Antibody Fv designs against a Streptomyces acyl carrier protein

Target, acyl carrier protein from Streptomyces: MTQSLFDQVADELVKAFQVDREDITPDSTLEELGLDSLALMELTVRFEDQTGLELPDTEDARLGTRSTLADITAVLGTVLPSGASGSPIFPHQTQPEGTS

Starting Fv, numbered sequentially along each chain: VH: EVQLQQSGPELVKPGASVKMSCKASGYTFTHHLMHWNKQSHGKSLEWIGYIVPRNGNAGYNHKFKGKATLTVDKSSSTAYMDVRTLTSEDSAVYYCGREQASILAYWGQGTTLTVSS VL: DVLMTQTPLSLPVSLGDQASISCRSSQTLLYFFGQSLLEWYLQKPGQSPKLLIYKASNRASGVPDRFSGSGSGTDFTLKISRVEAEDLGVYYCFQGLDYPFTFGGGTKLEIK

Predicted complex (target, then binder):
Amino acid sequence: MTQSLFDQVADELVKAFQVDREDITPDSTLEELGLDSLALMELTVRFEDQTGLELPDTEDARLGTRSTLADITAVLGTVLPSGASGSPIFPHQTQPEGTS
Amino acid sequence: EVQLQQSGPELVKPGASVKMSCKASGYTFTHHLMHWNKQSHGKSLEWIGYIVPRNGNAGYNHKFKGKATLTVDKSSSTAYMDVRTLTSEDSAVYYCGREQASILAYWGQGTTLTVSS
Amino acid sequence: DVLMTQTPLSLPVSLGDQASISCRSSQTLLYFFGQSLLEWYLQKPGQSPKLLIYKASNRASGVPDRFSGSGSGTDFTLKISRVEAEDLGVYYCFQGLDYPFTFGGGTKLEIK
Repeated sequence: MTQSLFDQVADELVKAFQVDREDITPDSTLEELGLDSLALMELTVRFEDQTGLELPDTEDARLGTRSTLADITAVLGTVLPSGASGSPIFPHQTQPEGTS
Repeated sequence: EVQLQQSGPELVKPGASVKMSCKASGYTFTHHLMHWNKQSHGKSLEWIGYIVPRNGNAGYNHKFKGKATLTVDKSSSTAYMDVRTLTSEDSAVYYCGREQASILAYWGQGTTLTVSS
Repeated sequence: DVLMTQTPLSLPVSLGDQASISCRSSQTLLYFFGQSLLEWYLQKPGQSPKLLIYKASNRASGVPDRFSGSGSGTDFTLKISRVEAEDLGVYYCFQGLDYPFTFGGGTKLEIK
């Protein structure tokens, strides 16, 4: 059973930054969750490391701490291969190494 | 429904301080930034700053650093603004506003502050 | 600080007229996917500001379709196709992208 991309991003925020899952909604911003630009950078690096893909880095469409989780999820979705909807992006906690 | 209920009007003397409140209801208080804005009579709005209710961290417009202090009480879902060392230039209507998805969509009714000798 | 310049400062109209209000920012307001983080508010006398338009062109809930926003980057326009009495008041543009957030100086829409 696979999660939506939004749910995967939300779960990664819980794991990486100890945000309460109940506080996370599509309208949430990183600032509202008490997170800063370093947290955004780390989330981005984790995504790129896990997928091998690079996010767009155009000055007109750059993500920031004012981005909502829906916005972040949409950007991540644009670089995923066609038909990858619902595929795991961030591994489950059962990874043998490289965790924490 | 989202409601922001601000405290009543204040008439104070120069040099004093005032603390005004903004009580939130109809949503989870810790999920959204709270902003404060100032409007002097007959003038445009000025953004004062924001507060993150989850952790109490605040950011300020440089024009209001040292003048305004923002706090929250999570147990009562209430945001506060303290304005110190009052002068006649602090006379204004002050609004709290809650953002949603980076949009300042909900505004309180305003607190009128009059600083008079 | 991002300077928000509104023109005109006063816009006298007759009911039923088309009205057009301009807002220019000193820095780009472009956000991700080509969106611009620019809002329009109407403040009627004795009331708090009310959101009309967000992200330059999206009408807030309950806002009549005679209001439309356009523009991108640094140049934005609010249009009212047929002015009604309840539209009178002061209109503000606002950028909530870069701290400190800033408002335009306002445009008073009033009867000739």

All structures are modelled, and every statement about binding comes from a computed assessment of the interface, not from a measurement.

1. What do VL Y31G and VL F32Y do together in CDR-L1? Result: The pair is predicted to weaken binding relative to the starting Fv, which remains the reference. One change removes an aromatic side chain and the other adds a hydroxyl to its neighbor. Neither Fv is placed reliably on the target, so contacts cannot explain the difference.

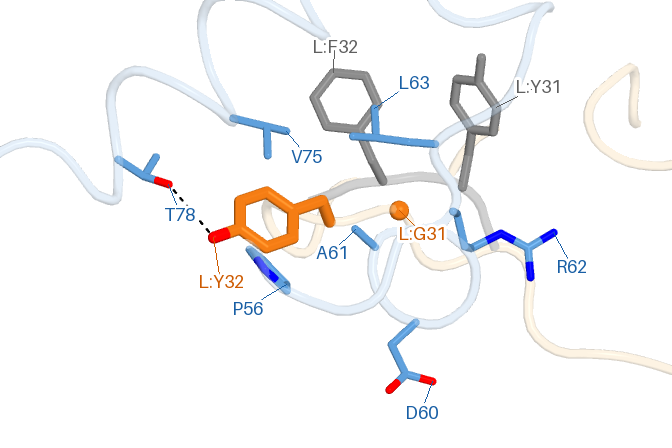
VL Y31G and F32Y with target D60, R62 and V75, showing old side chains in gray, new ones in orange and target residues in blue. In every panel, a dashed line is a polar contact in that particular model; a bond that most other predictions lack is treated as absent in the text.

2. What about VL Y31N alone? Result: Predicted binding is reduced. Asparagine can still form hydrogen bonds but lacks tyrosine's ring and reach. That loss may matter, although the binding position remains uncertain.

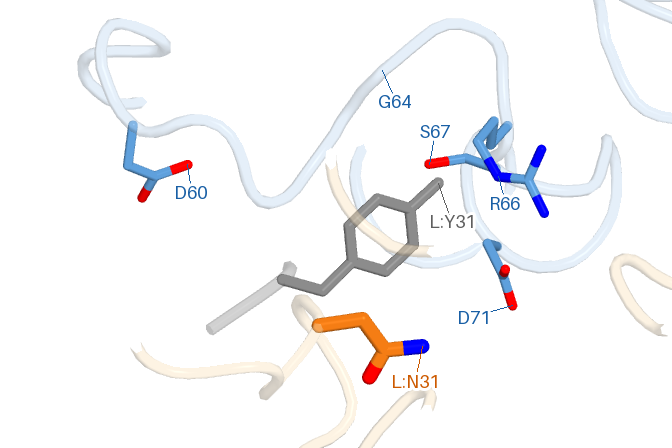
VL Y31N with target D60, S67 and D71.

3. How does VH A101P affect binding? Result: The predicted effect is negative. Proline restricts the CDR-H3 backbone and removes an amide hydrogen, but without a dependable model of the complex, the cause is unknown.

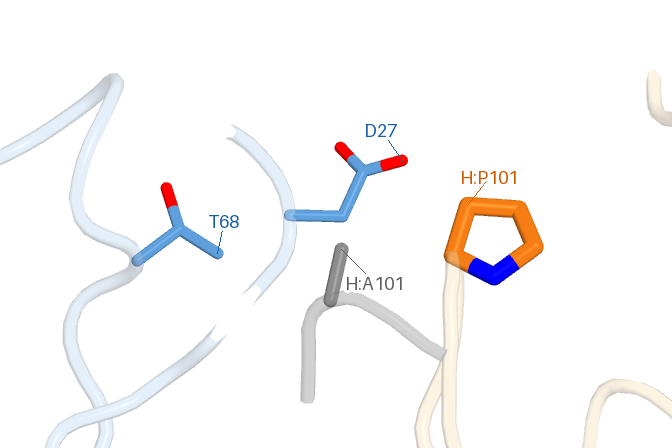
VH A101P with target D27 and T68.

4. What follows from combining VL L30Q and VL L97R? Result: Predicted affinity is lower. Leucines in CDR-L1 and CDR-L3 give way to a polar and a charged residue. The Fv still has no settled placement, and the two effects cannot be separated.

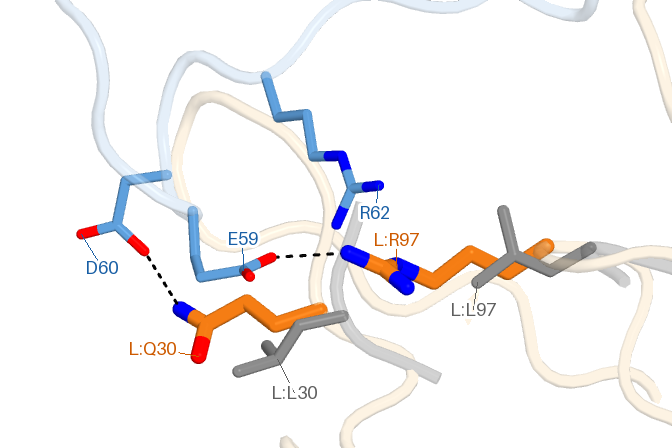
VL L30Q and L97R with target E59, D60 and R62.

5. How does the Fv fare with VH N55W and VL L30I? Result: This design is predicted to bind worse. It adds a bulky ring to CDR-H2 and moves a side-chain branch in CDR-L1, but offers no trustworthy contacts to interpret. The starting Fv is still the reference.

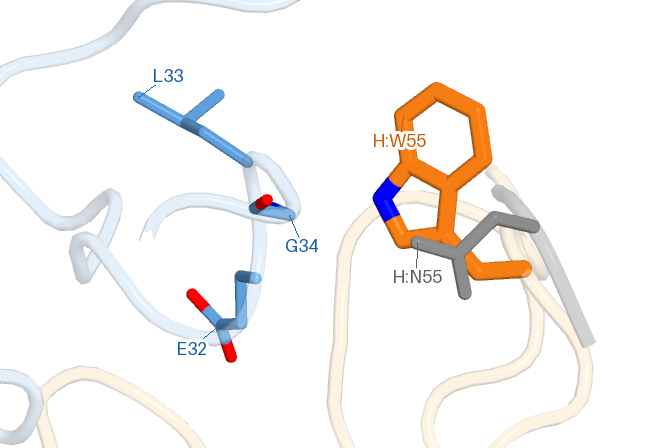
VH N55W with target E32, L33 and G34.

6. What does VL F32L do in CDR-L1? Result: Predicted binding is greatly improved, and this design becomes the reference. The Fv now takes up a well-defined position, with VL L32 resting against D71 and V75 in a target helix. Leucine keeps a hydrophobic surface suited to valine, and its smaller, branched shape probably fits here more easily than a flat ring.

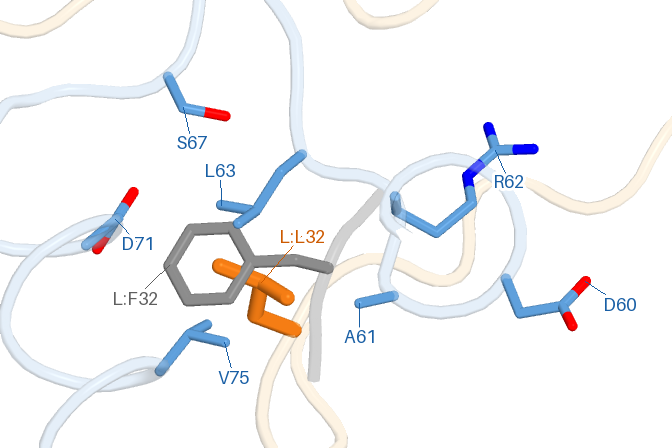
VL F32L with target R62, D71 and V75.

7. What is the effect of VL Y31R on this reference? Result: It is predicted to weaken binding. The tyrosine lies against target R62 and D71 and hydrogen-bonds to S67 and D71, whereas arginine only grazes D60 and S67. VH Y50 also loses its hydrogen bond and packing with target E31. Despite the nearby acids, a positive charge seems a poor substitute for a ring with a well-placed hydroxyl.

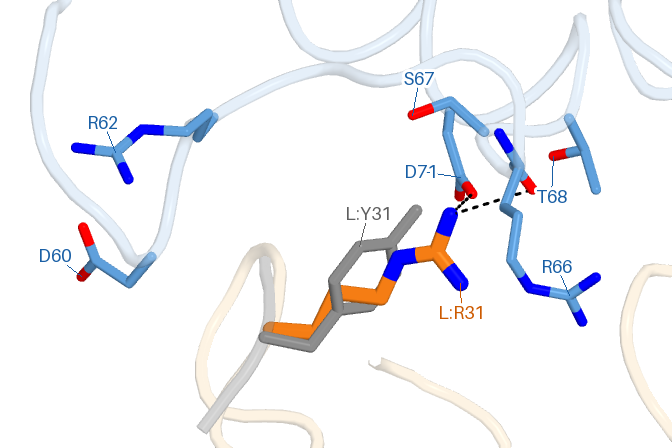
VL Y31R with target D60, R62, S67 and D71.

8. What happens with VH H32S in CDR-H1? Result: Predicted affinity is lower. Both side chains make only slight contact with target E32, and the losses appear elsewhere. The VH L33 backbone no longer hydrogen-bonds to target E32, VH R54 loses its packing with D23, and VH Q100 loses its hydrogen bond to D27. The histidine may help hold the surrounding loops in place.

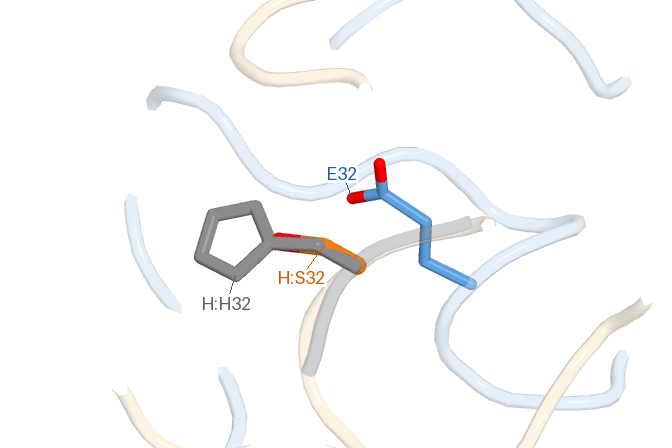
VH H32S with target E32.

9. How does VL Y31I compare with the reference? Result: The predicted effect is negative. Isoleucine merely brushes target E59 and D60, replacing none of tyrosine's contacts with R62, S67 and D71. Its CDR-L1 neighbors gain contacts with target E59, D60 and L63, but VL F33 leaves T78 and VH Y50 leaves E31. Hydrophobic bulk alone appears insufficient, and the variants so far suggest a need for both ring and hydroxyl.

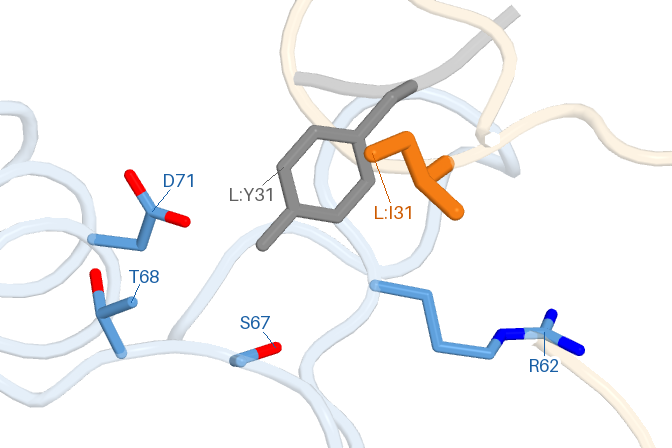
VL Y31I with target R62, S67 and D71.

10. What comes of VH S102R in CDR-H3 with VL F101L in CDR-L3? Result: The pair is predicted to strengthen binding, and both changes enter the reference. VH S102 hydrogen-bonds with R66 in a target loop, while the new arginine lies along R66 despite their like charges. VL L101 touches R66 more lightly than phenylalanine does, and VH Y50 loses its packing with target E31. These contacts do not clearly explain the gain, and neither change can be credited alone.

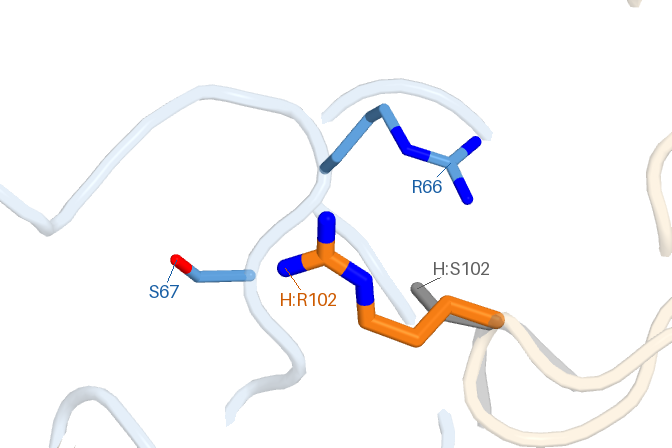
VH S102R with target R66 and S67, the old binder laid onto the new pose.

11. What does the charge reversal VH E99K do in CDR-H3? Result: Predicted binding is sharply reduced. The glutamate forms a salt bridge with target R66, although it sits near the acidic E32. Lysine loses that bridge and scarcely reaches E32. VL G96 and VL Y99 also lose their hydrogen bonds to R66, and VH A101 leaves target D27. New contacts, including a salt bridge from VL D98 to R66, do not compensate. VH E99 probably holds R66 where its other partners can reach it.

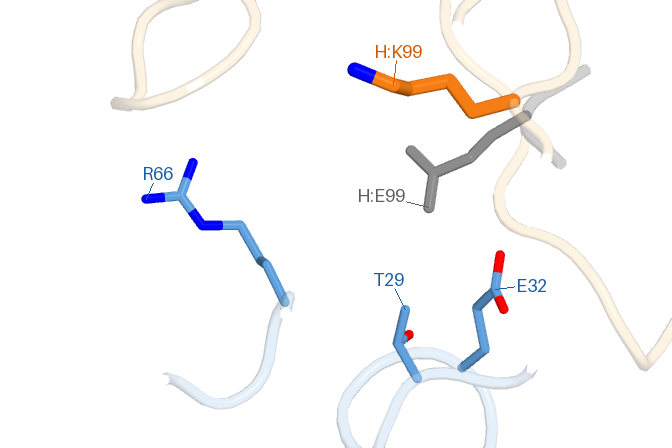
VH E99K with target T29, E32 and R66.

12. Where does VL L101N leave the design? Result: Predicted binding is essentially unchanged, and the reference keeps leucine. Its light touch on target R66 disappears, as asparagine makes no consistent contact, while VH Y50 regains packing with target E31. The leucine appears to contribute little directly.

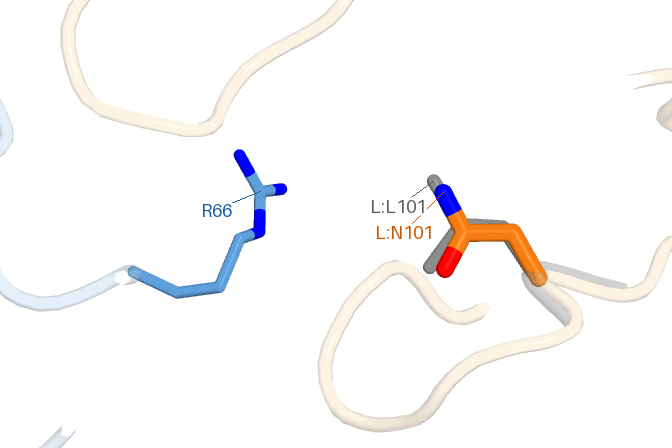
VL L101N with target R66.

13. How do VH H31L and VL Y99Q act together? Result: The design is predicted to bind much worse. In CDR-H1, leucine keeps histidine's contact with target D23 but cannot supply its hydrogen bond. In CDR-L3, glutamine loses tyrosine's hydrogen bonds to target E31 and R66 and only skims R66. VH R54 also loses packing with D23, though VH Y50 and V52 gain it with E31. Lost hydrogen bonds at either site could explain the decline.

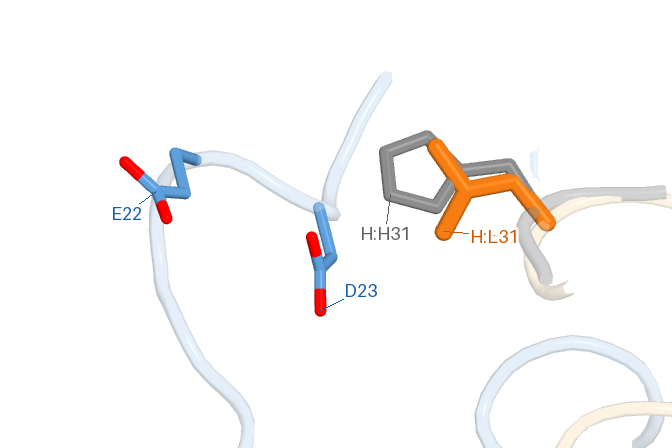
VH H31L with target E22 and D23.

14. What is the outcome of VH R54N in CDR-H2? Result: Predicted affinity is lower. Arginine forms a salt bridge with target D23, lies against D23 and L33, and hydrogen-bonds to the E32 backbone. The shorter, neutral asparagine makes only glancing contact with target E32 and L33. This acidic patch seems to call for both length and positive charge.

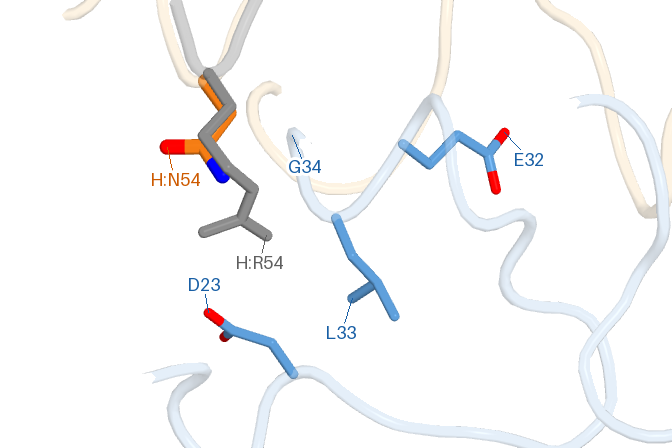
VH R54N with target D23, E32 and L33.

15. What does VH Q100H do in CDR-H3? Result: Predicted binding is improved, and the change joins the reference. Glutamine hydrogen-bonds to target D27. Histidine instead meets the target's C-terminal tail, hydrogen-bonding to the side chain and backbone of T94 and nestling against T94 and P96. VL L32 also gains contact with target R62, and VL F33 with F90. A compact polar ring may suit this spot because it offers both hydrogen bonding and a flat packing surface.

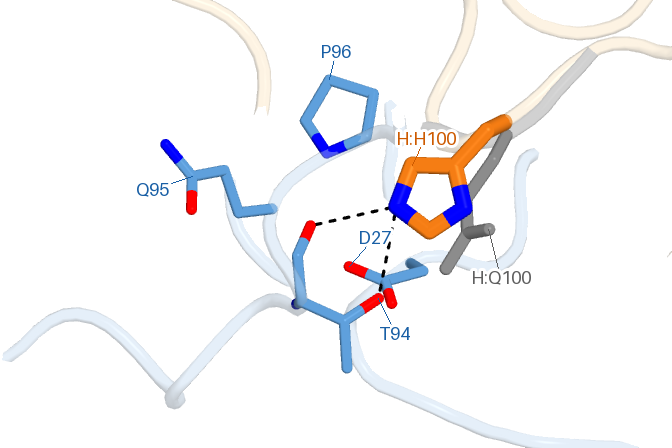
VH Q100H with target D27, T94 and P96.

16. What happens when VL L32Y accompanies VL Y99T? Result: The predicted effect is strongly negative. VL Y32 keeps leucine's contacts with target D71 and V75, trades packing on E59 and R62 for D60 and A61, and adds hydrogen bonds to S67 and the R62 backbone. VL T99 loses tyrosine's hydrogen bonds and packing with target E31 and R66, retaining only faint contact with R66. Among other shifts, VH R102 loses a backbone hydrogen bond to R66. Losing VL Y99 is a plausible cause, as in design 13, but neither design isolates it.

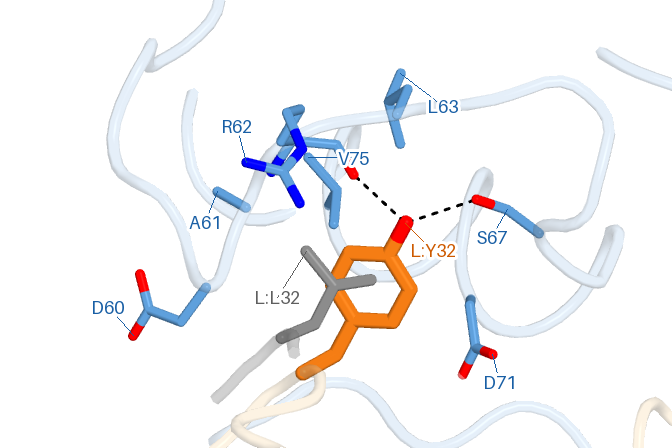
VL L32Y with target R62, S67, D71 and V75.

Design 15 is the best overall, carrying VH Q100H, VH S102R, VL F32L and VL F101L. It has a confidently modelled interface and is predicted to bind far better than the starting Fv.

Final sequences: VH: EVQLQQSGPELVKPGASVKMSCKASGYTFTHHLMHWNKQSHGKSLEWIGYIVPRNGNAGYNHKFKGKATLTVDKSSSTAYMDVRTLTSEDSAVYYCGREHARILAYWGQGTTLTVSS VL: DVLMTQTPLSLPVSLGDQASISCRSSQTLLYLFGQSLLEWYLQKPGQSPKLLIYKASNRASGVPDRFSGSGSGTDFTLKISRVEAEDLGVYYCFQGLDYPLTFGGGTKLEIK

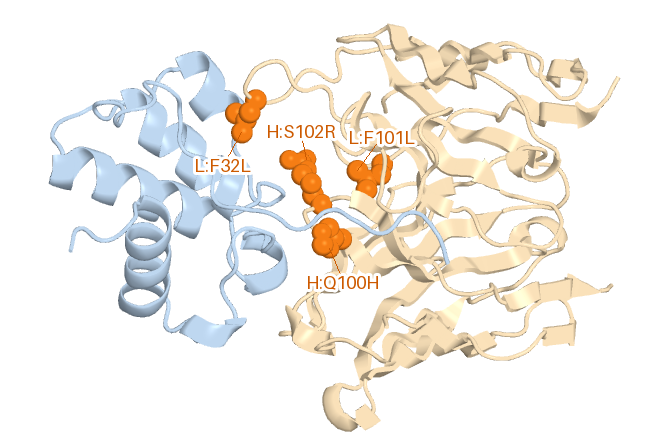
The whole final complex, with the target in pale blue, the binder in pale orange and side chains that differ from the start as orange spheres.

What does this target want from a binder? The predictions favor surrounding target R66 with an acid at VH 99 and, probably, a tyrosine at VL 99 that also reaches target E31. Near target D71 and V75, they favor tyrosine at VL 31 for packing and hydrogen bonds, and aliphatic leucine at VL 32. Target D23 is served by a long, positive arginine at VH 54 and perhaps by the hydrogen-bonding histidine at VH 31. Histidine is preferred at VH 100, against the target's tail, and at VH 32, where its role seems indirect. VH R102 and VL L101 are supported only as a pair, and VL 101 also tolerates asparagine.

The predictions argue against a positive charge at VH 99, replacing VL Y31, and shortening VH R54 or VH H32. Less cleanly, they disfavor aromatic rings at VL 32 and smaller polar residues at VL 99. Although the target is acidic overall, charge appears to help where it has a specific partner within reach.